User: The target is thioredoxin 1 from Clostridiaceae.

Target sequence: MLELNKDNFEAEVVQSEKPVFVDFWGDKCEICKELMPGVHGLEEKYADKIKFASLNIGAARRLAISQRVLGLPTMIIYKGGEKVATITPDKISSLDDVENFIKGFCDTL

Starting nanobody, numbered sequentially along the chain: QVQLVESGGGLVQAGGSLRLSCAASGFTVGNFSTAWYRQAPGKEREWVAAINFIDDSTKYADSVKGRFTISRDNAKNTVYLQMNSLKPEDTAVYYCYVRGSGDYWGQGTQVTVSA

In silico complex, binder last:
Amino acid sequence: MLELNKDNFEAEVVQSEKPVFVDFWGDKCEICKELMPGVHGLEEKYADKIKFASLNIGAARRLAISQRVLGLPTMIIYKGGEKVATITPDKISSLDDVENFIKGFCDTL
Amino acid sequence: QVQLVESGGGLVQAGGSLRLSCAASGFTVGNFSTAWYRQAPGKEREWVAAINFIDDSTKYADSVKGRFTISRDNAKNTVYLQMNSLKPEDTAVYYCYVRGSGDYWGQGTQVTVSA
Repeated sequence: MLELNKDNFEAEVVQSEKPVFVDFWGDKCEICKELMPGVHGLEEKYADKIKFASLNIGAARRLAISQRVLGLPTMIIYKGGEKVATITPDKISSLDDVENFIKGFCDTL
Repeated sequence: QVQLVESGGGLVQAGGSLRLSCAASGFTVGNFSTAWYRQAPGKEREWVAAINFIDDSTKYADSVKGRFTISRDNAKNTVYLQMNSLKPEDTAVYYCYVRGSGDYWGQGTQVTVSA
């Protein structure tokens, strides 16, 4: 899964031809780290429709703040460089919630 | 189960100080931005202070700037509000607030500032 930072976010997310799913996480977020292997497994299933990426907020703090990430885990779908969907911690209790979020967006394409 | 418990309120004379605590269980405060709100009798709940979990930057309502300080202690899973130079207008129930799962609020702690 592609790792985002301040140097590649423009090219990989803003200028992407495909929609981009971004998994915002942090070193102290245990549920983020528990979900990550499963989220990585979903990449192969949806790769034709959406690009997967992750962003460690500790390594890109200003960028994460600019995207209005208020808690972890937060996952955002971008299309045409704009945020088009967000799922917040209160909606994420399992990998199924993450897959439903991705599939729900991809079904609208 | 997310739970927030405020403490540290009480009766204090104008010019005095109090430190409020918001102890969290069921989640890690270090993963969420948090805020303090207050509600005086007969008024709507109003925002007081916030701390951003990513960079620890803080923001304050104009009415409390220079007098109140929000902070957190991740080891104790606790957020604080240090209140100095208290005024009678600061009399209210103070609430801790966390963004995220269900927008959790504490039960509140009463602060009363006598003239």

Expert: All structures and effects on binding here are computed predictions, presumably reasonable guesses but not measurements.

User: How should the binder candidate F32L+I54W rank against the starting design?

Expert: Far below it in predicted binding. The binder's Phe32, in CDR1, rests on target Gly71 and Pro89, while its Ile54, in CDR2, meets the target's helical Arg61, Ala64 and Ile65. The candidate has no reliable pose. Tryptophan may crowd the helix, but the two replacements cannot be judged separately.

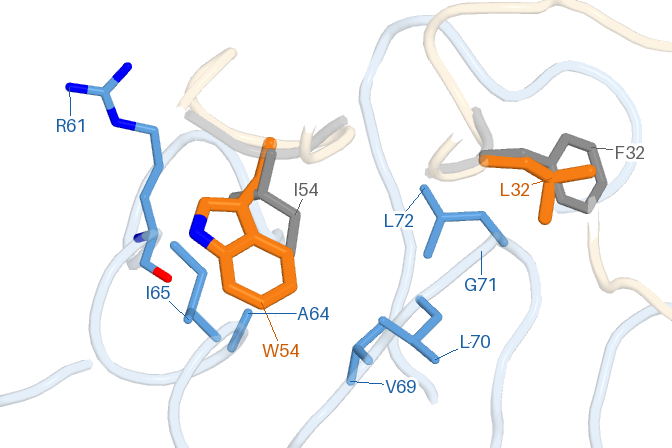
F32L+I54W is laid onto the earlier pose near target Arg61, Ile65 and Gly71, with old side chains gray, new ones orange and target residues blue. Dashes in these pictures mark polar contacts in a single prediction; the description keeps to bonds found in a majority of the models.

User: Does F53Q hurt or help binding?

Expert: It is predicted to hurt badly. The binder's Phe53, in CDR2, lies against target Ile57 and the loop from Val69 to Leu72. With glutamine, no convincing complex emerges. This patch is largely nonpolar, so a flexible amide is probably a poor substitute for a broad aromatic ring.

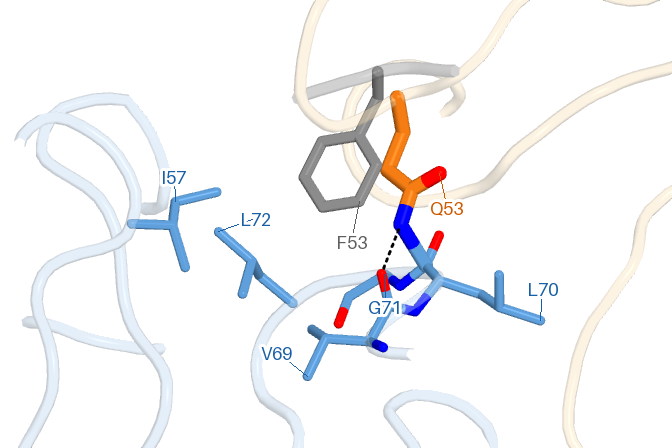
F53Q is shown beside target Ile57, Val69, Leu70 and Leu72.

User: Would you expect I54L+R99K to destabilise the complex?

Expert: Yes, it is likely much less stable. The binder's Ile54 sits on the target helix, and its Arg99, in CDR3, leans on target Leu70. Leucine stays hydrophobic and lysine stays positive, yet the pose becomes uncertain, suggesting that shape matters at one or both positions.

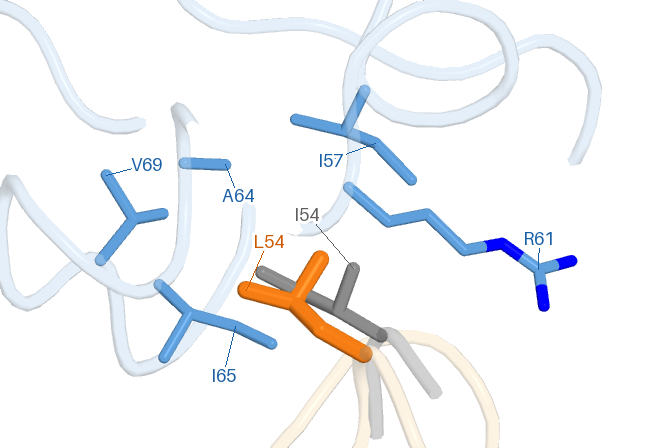
I54L appears with target Ile57, Arg61, Ala64 and Ile65.

User: True or false: G100R+S101N would boost affinity.

Expert: False; predicted affinity falls sharply. In the binder's CDR3, Gly100 has no consistent partner and Ser101 only grazes target Pro89 and Asp90. The candidate cannot be placed reliably. Such sparse contacts do not explain the loss, though larger side chains might alter the loop's shape.

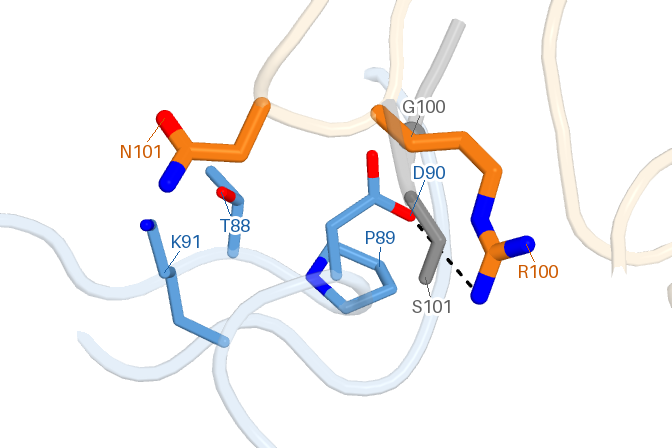
G100R+S101N is drawn near target Thr88, Pro89, Asp90 and Lys91.

User: Where does N31Q+G100E rank against the incumbent, the best design so far?

Expert: Far below it, by prediction. The binder's Asn31, in CDR1, touches target Cys29 and shares a backbone hydrogen bond with target Leu72. Glutamine lengthens that side chain, while glutamate adds charge at the previously unengaged position 100. No dependable pose results, and either replacement could be responsible.

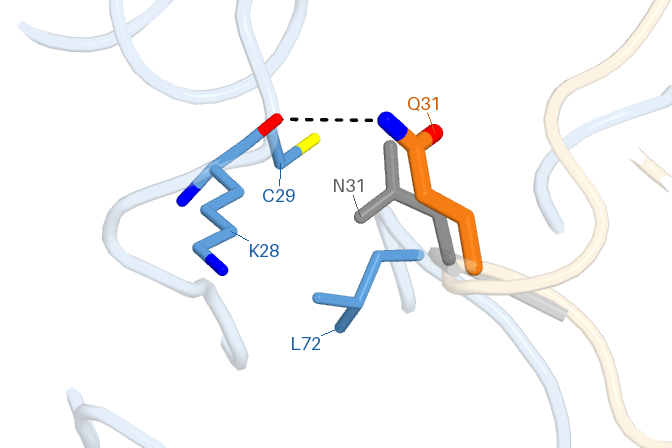
N31Q is shown with target Lys28, Cys29 and Leu72.

User: Say whether F32L+F53K hurts or helps.

Expert: It greatly hurts modelled binding. The binder gives up both rings around target Gly71, and its placement becomes unclear. Putting a charged lysine against target Ile57, Val69 and Leu72 is plausibly costly, in keeping with F53Q, although the leucine may contribute too.

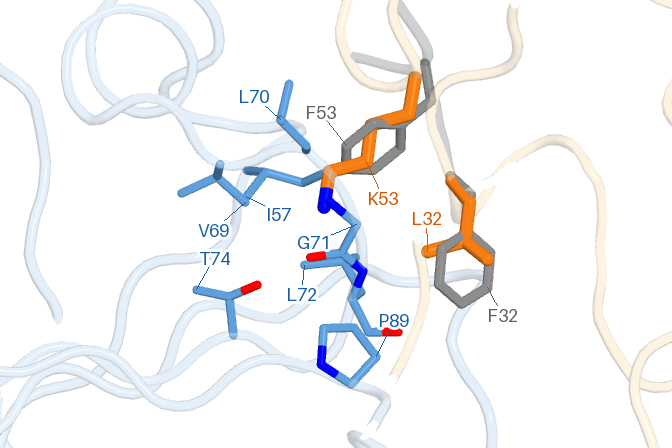
F32L+F53K is overlaid on the earlier pose beside target Ile57, Gly71, Leu72 and Pro89.

User: Would S33N+R99E destabilise the complex?

Expert: No, the complex is likely stabilised, and this candidate becomes the incumbent. In CDR1, the binder's Asn33 keeps serine's backbone hydrogen bond to target Leu70 and now also nestles against that residue. The binder's Glu99 only brushes Leu70, where arginine makes fuller contact. The added packing may help, as may the reversed charge, but neither is tested alone.

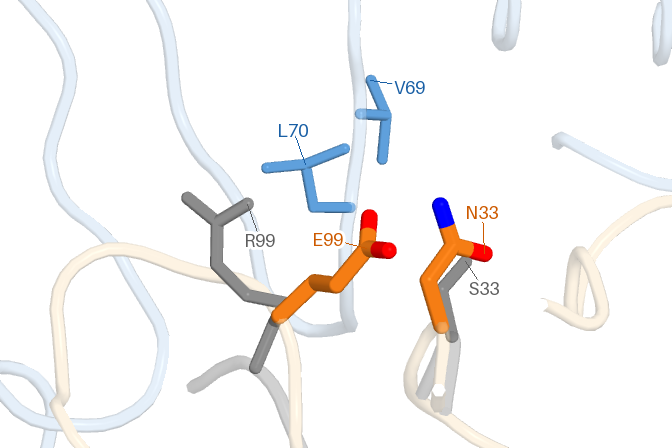
S33N+R99E appears next to target Val69 and Leu70.

User: True or false: N31F would raise affinity.

Expert: False; computed affinity drops steeply. The binder's Phe31 retains the backbone bond to target Leu72 and the contact with Cys29, and also reaches target Lys28. These contacts do not account for the decline. Perhaps a small polar side chain suits this spot better than a bulky ring.

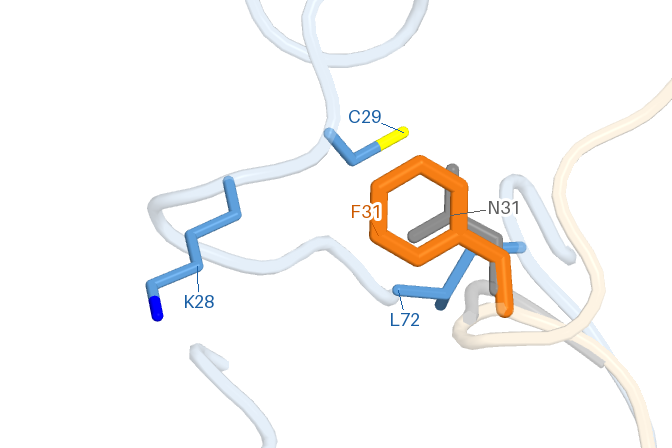
N31F is drawn against target Lys28, Cys29 and Leu72.

User: How should N31H+I54V rank against the incumbent?

Expert: Far lower in predicted binding. Histidine puts a ring where the binder's Asn31 meets target Cys29 and Leu72, and valine shortens the side chain facing the target helix. Without a trustworthy pose, it is unclear which contacts suffer.

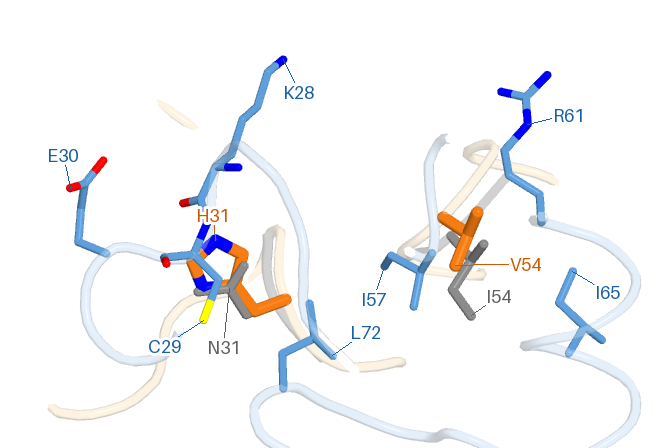
N31H+I54V is superimposed on the earlier pose near target Cys29, Arg61, Ile65 and Leu72.

User: Does N33L+E99W help or hurt?

Expert: It is expected to hurt severely. The binder's Asn33 and Glu99 both adjoin target Leu70, the latter only lightly. Surrounding a leucine with hydrophobic groups sounds attractive, but the candidate finds no well-defined pose. Leucine and tryptophan together may be too bulky for that space.

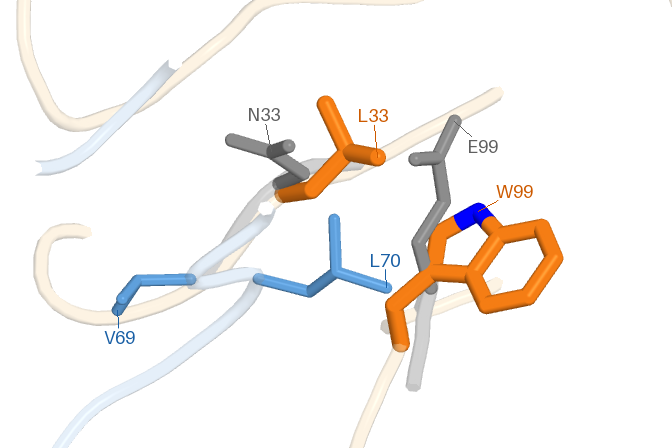
N33L+E99W is shown beside target Val69 and Leu70.

User: Do you expect D55H+G102E to make the complex less stable?

Expert: Yes, a large loss of stability is predicted, with no secure pose. The binder's Asp55, in CDR2, touches target Ile65, and its Gly102, in CDR3, skims target Asp90. Histidine removes a negative charge near the helix bearing target Arg61, while glutamate could repel Asp90. Either effect is plausible.

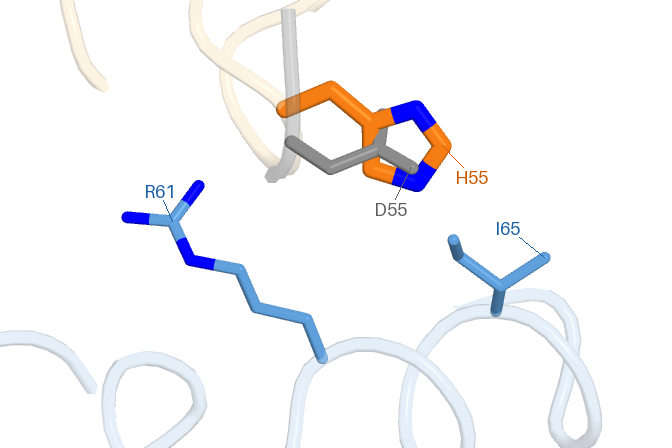
D55H appears with target Arg61 and Ile65.

User: True or false: F53W+I54V would improve affinity.

Expert: False; modelled affinity is far lower. The binder's Phe53 covers the target's Val69 to Leu72 loop, and its Ile54 covers the adjoining helix. Enlarging one while shrinking the other leaves the pose unresolved. Tryptophan may be too large, but the valine confounds that reading.

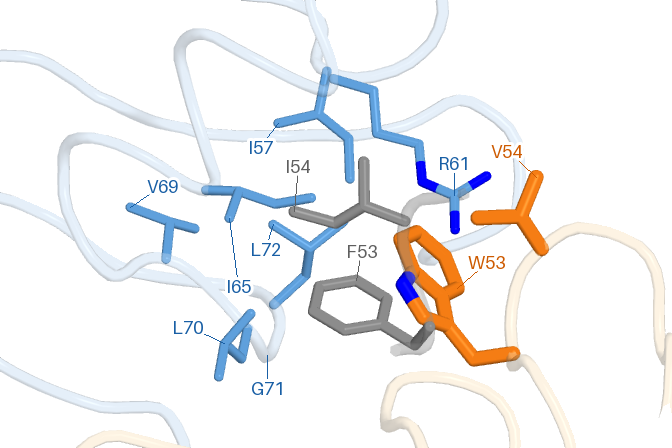
F53W+I54V is drawn near target Ile57, Ile65, Val69 and Leu72.

User: Where does I54V alone rank?

Expert: Below the incumbent in predicted binding. The binder's Val54 still meets target Arg61 and Ile65, but trades target Ala64 for Ile57. Isoleucine's extra carbon probably fills the helix surface better. This loss is smaller than in either pair containing I54V, suggesting that N31H and F53W each add a penalty.

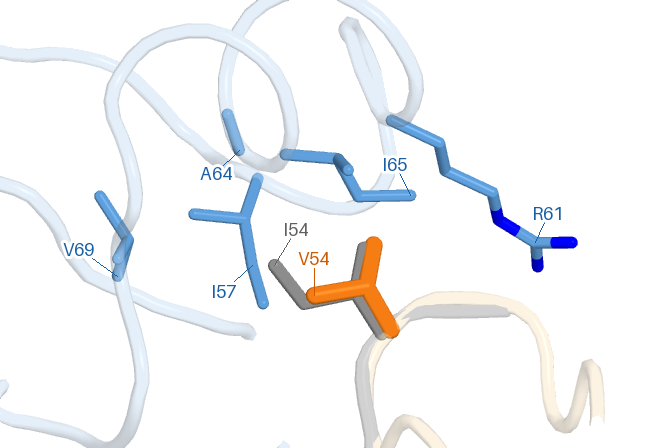
I54V is shown among target Ile57, Arg61, Ala64 and Ile65.

User: Say whether G100M helps or hurts binding.

Expert: It is predicted to help greatly, giving a new incumbent. The binder's Gly100 hardly reaches target Leu70, whereas Met100 lies against target Asp90. Next door, the binder's Ser101 gains backbone hydrogen bonds to target Thr88 and Asp90 and contact with Lys91, although its Asp55 leaves target Ile65. Methionine, uncharged and more restrictive of the backbone than glycine, may settle CDR3 against this target loop.

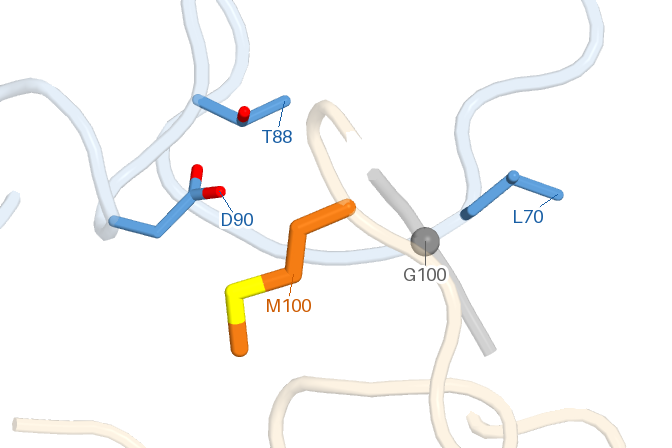
G100M appears beside target Leu70, Thr88 and Asp90.

User: Would N31L+S101K destabilise the complex?

Expert: Yes, it is likely destabilised. The binder's Leu31 keeps asparagine's contacts and adds packing against target Leu72, and its Met100 reaches target Thr88. However, its Lys101 retains only the backbone bond to Thr88, losing serine's hydrogen bonds to target Asp90 and contact with Lys91. Those losses may outweigh the new packing, though N31L could also cost something.

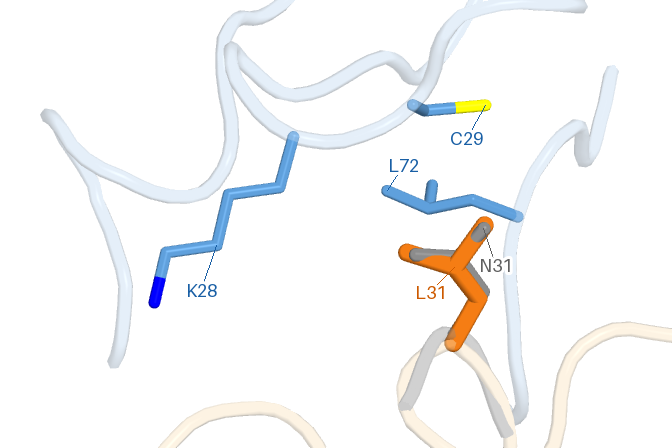
N31L is drawn with target Lys28, Cys29 and Leu72.

User: True or false: S101R+G102L would boost affinity.

Expert: False; expected affinity falls a long way. The binder's Arg101 loses serine's hydrogen bonds and merely grazes target Pro89, while its Leu102 finds no steady partner. Target Asp90 also loses the binder's Met100, which shifts to target Leu70 and Thr88, and a hydrogen bond from binder Tyr104. The added bulk seems to dislodge CDR3 from Asp90, despite arginine's complementary charge.

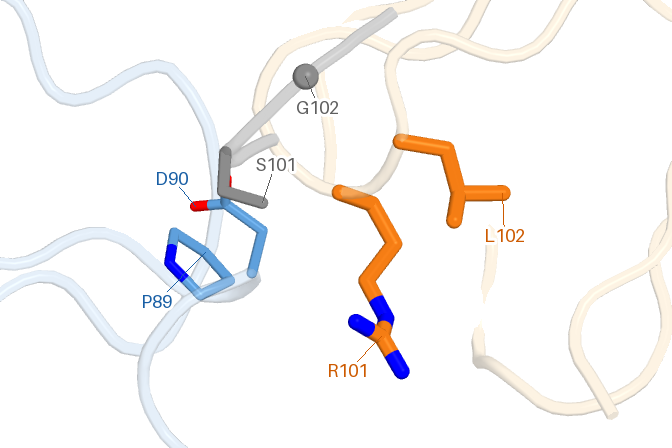
S101R+G102L is shown near target Pro89 and Asp90, with the old binder laid onto the new pose.

User: How should F32W+F53Y rank against the incumbent?

Expert: Above it in predicted binding, so both replacements carry forward. The binder's Trp32 keeps phenylalanine's contacts, reaches target Thr88 and hydrogen-bonds to the backbone of target Leu72. Its Tyr53 preserves the ring packing and bonds to the backbone of target Val69. Elsewhere some contacts shift, with binder Ile54 leaving target Ala64. Rings bearing hydrogen-bond donors plausibly suit a nonpolar loop with accessible backbone, but their separate contributions are unknown.

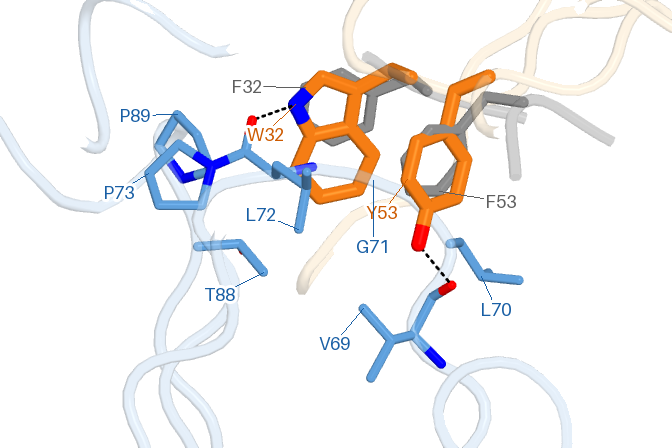
F32W+F53Y appears against target Val69, Leu72, Thr88 and Pro89.

User: Does W32V+Y53F hurt or help?

Expert: Neither; predicted binding is about level, and the incumbent stays. The binder's Val32 touches only target Gly71, and its Phe53 keeps the packing, but both side-chain hydrogen bonds vanish. Meanwhile, binder Asn33, Ile54 and Met100 pick up target Leu70, Ala64 and Pro89, respectively. That may compensate, and it suggests that neither those bonds nor a ring at position 32 is essential here.

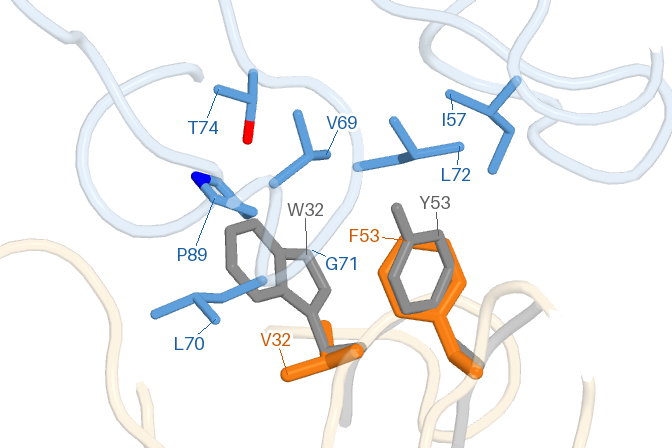
W32V+Y53F is drawn beside target Ile57, Val69, Gly71 and Pro89.

User: Would you expect S101L to destabilise the complex?

Expert: Yes, the predicted destabilisation is large. The binder's Ser101 bonds to target Thr88 through both backbone and side chain, and rests against target Lys91. Leucine removes the hydroxyl and adds bulk, leaving no credible pose. A small polar residue probably fits best, consistent with the losing pairs that put asparagine, lysine or arginine here.

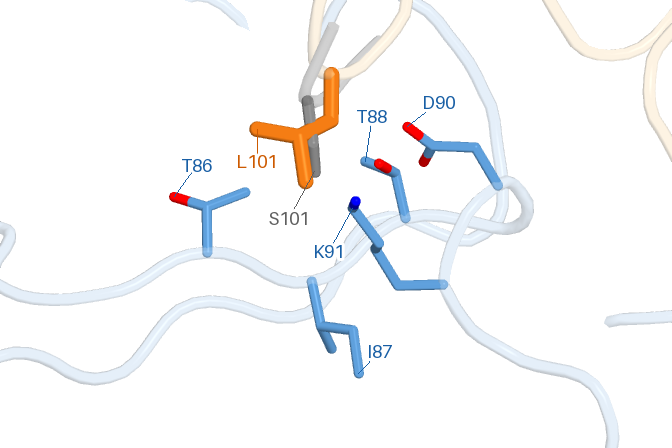
S101L is laid onto the earlier pose near target Thr88, Asp90 and Lys91.

User: Which design is best overall?

Expert: The one carrying F32W+S33N+F53Y+R99E+G100M. It is predicted to bind far better than the start, with a confidently modelled interface.

Final sequence: QVQLVESGGGLVQAGGSLRLSCAASGFTVGNWNTAWYRQAPGKEREWVAAINYIDDSTKYADSVKGRFTISRDNAKNTVYLQMNSLKPEDTAVYYCYVEMSGDYWGQGTQVTVSA

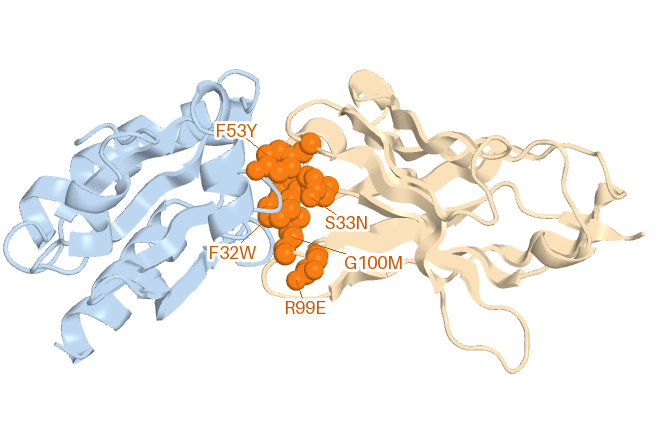
The whole final complex shows the target in pale blue and the binder in pale orange, with side chains that differ from the start as orange spheres.

User: What does this target want from a binder?

Expert: The predictions favor covering the target's Val69 to Leu72 loop with both nonpolar packing and hydrogen bonds. Binder Asn31 and Asn33 pair with its backbone, while tyrosine or phenylalanine at binder position 53 supplies a ring. Tryptophan at 32 makes broad contact, though valine is tolerated alongside Phe53. The target helix appears to prefer isoleucine at binder position 54, and binder Glu99 forms a salt bridge with target Arg68 in the final model.

Along target Thr88 to Lys91, the predictions favor methionine at binder position 100 followed by small residues, Ser101 and Gly102, with binder Tyr104 bonding to target Asp90. They argue most directly against phenylalanine at binder position 31, glutamine at 53, valine at 54 and leucine at 101. Paired replacements also caution against lysine or tryptophan at 53, bulky hydrophobic groups at 33 and 99 together, and long side chains at 101 or 102.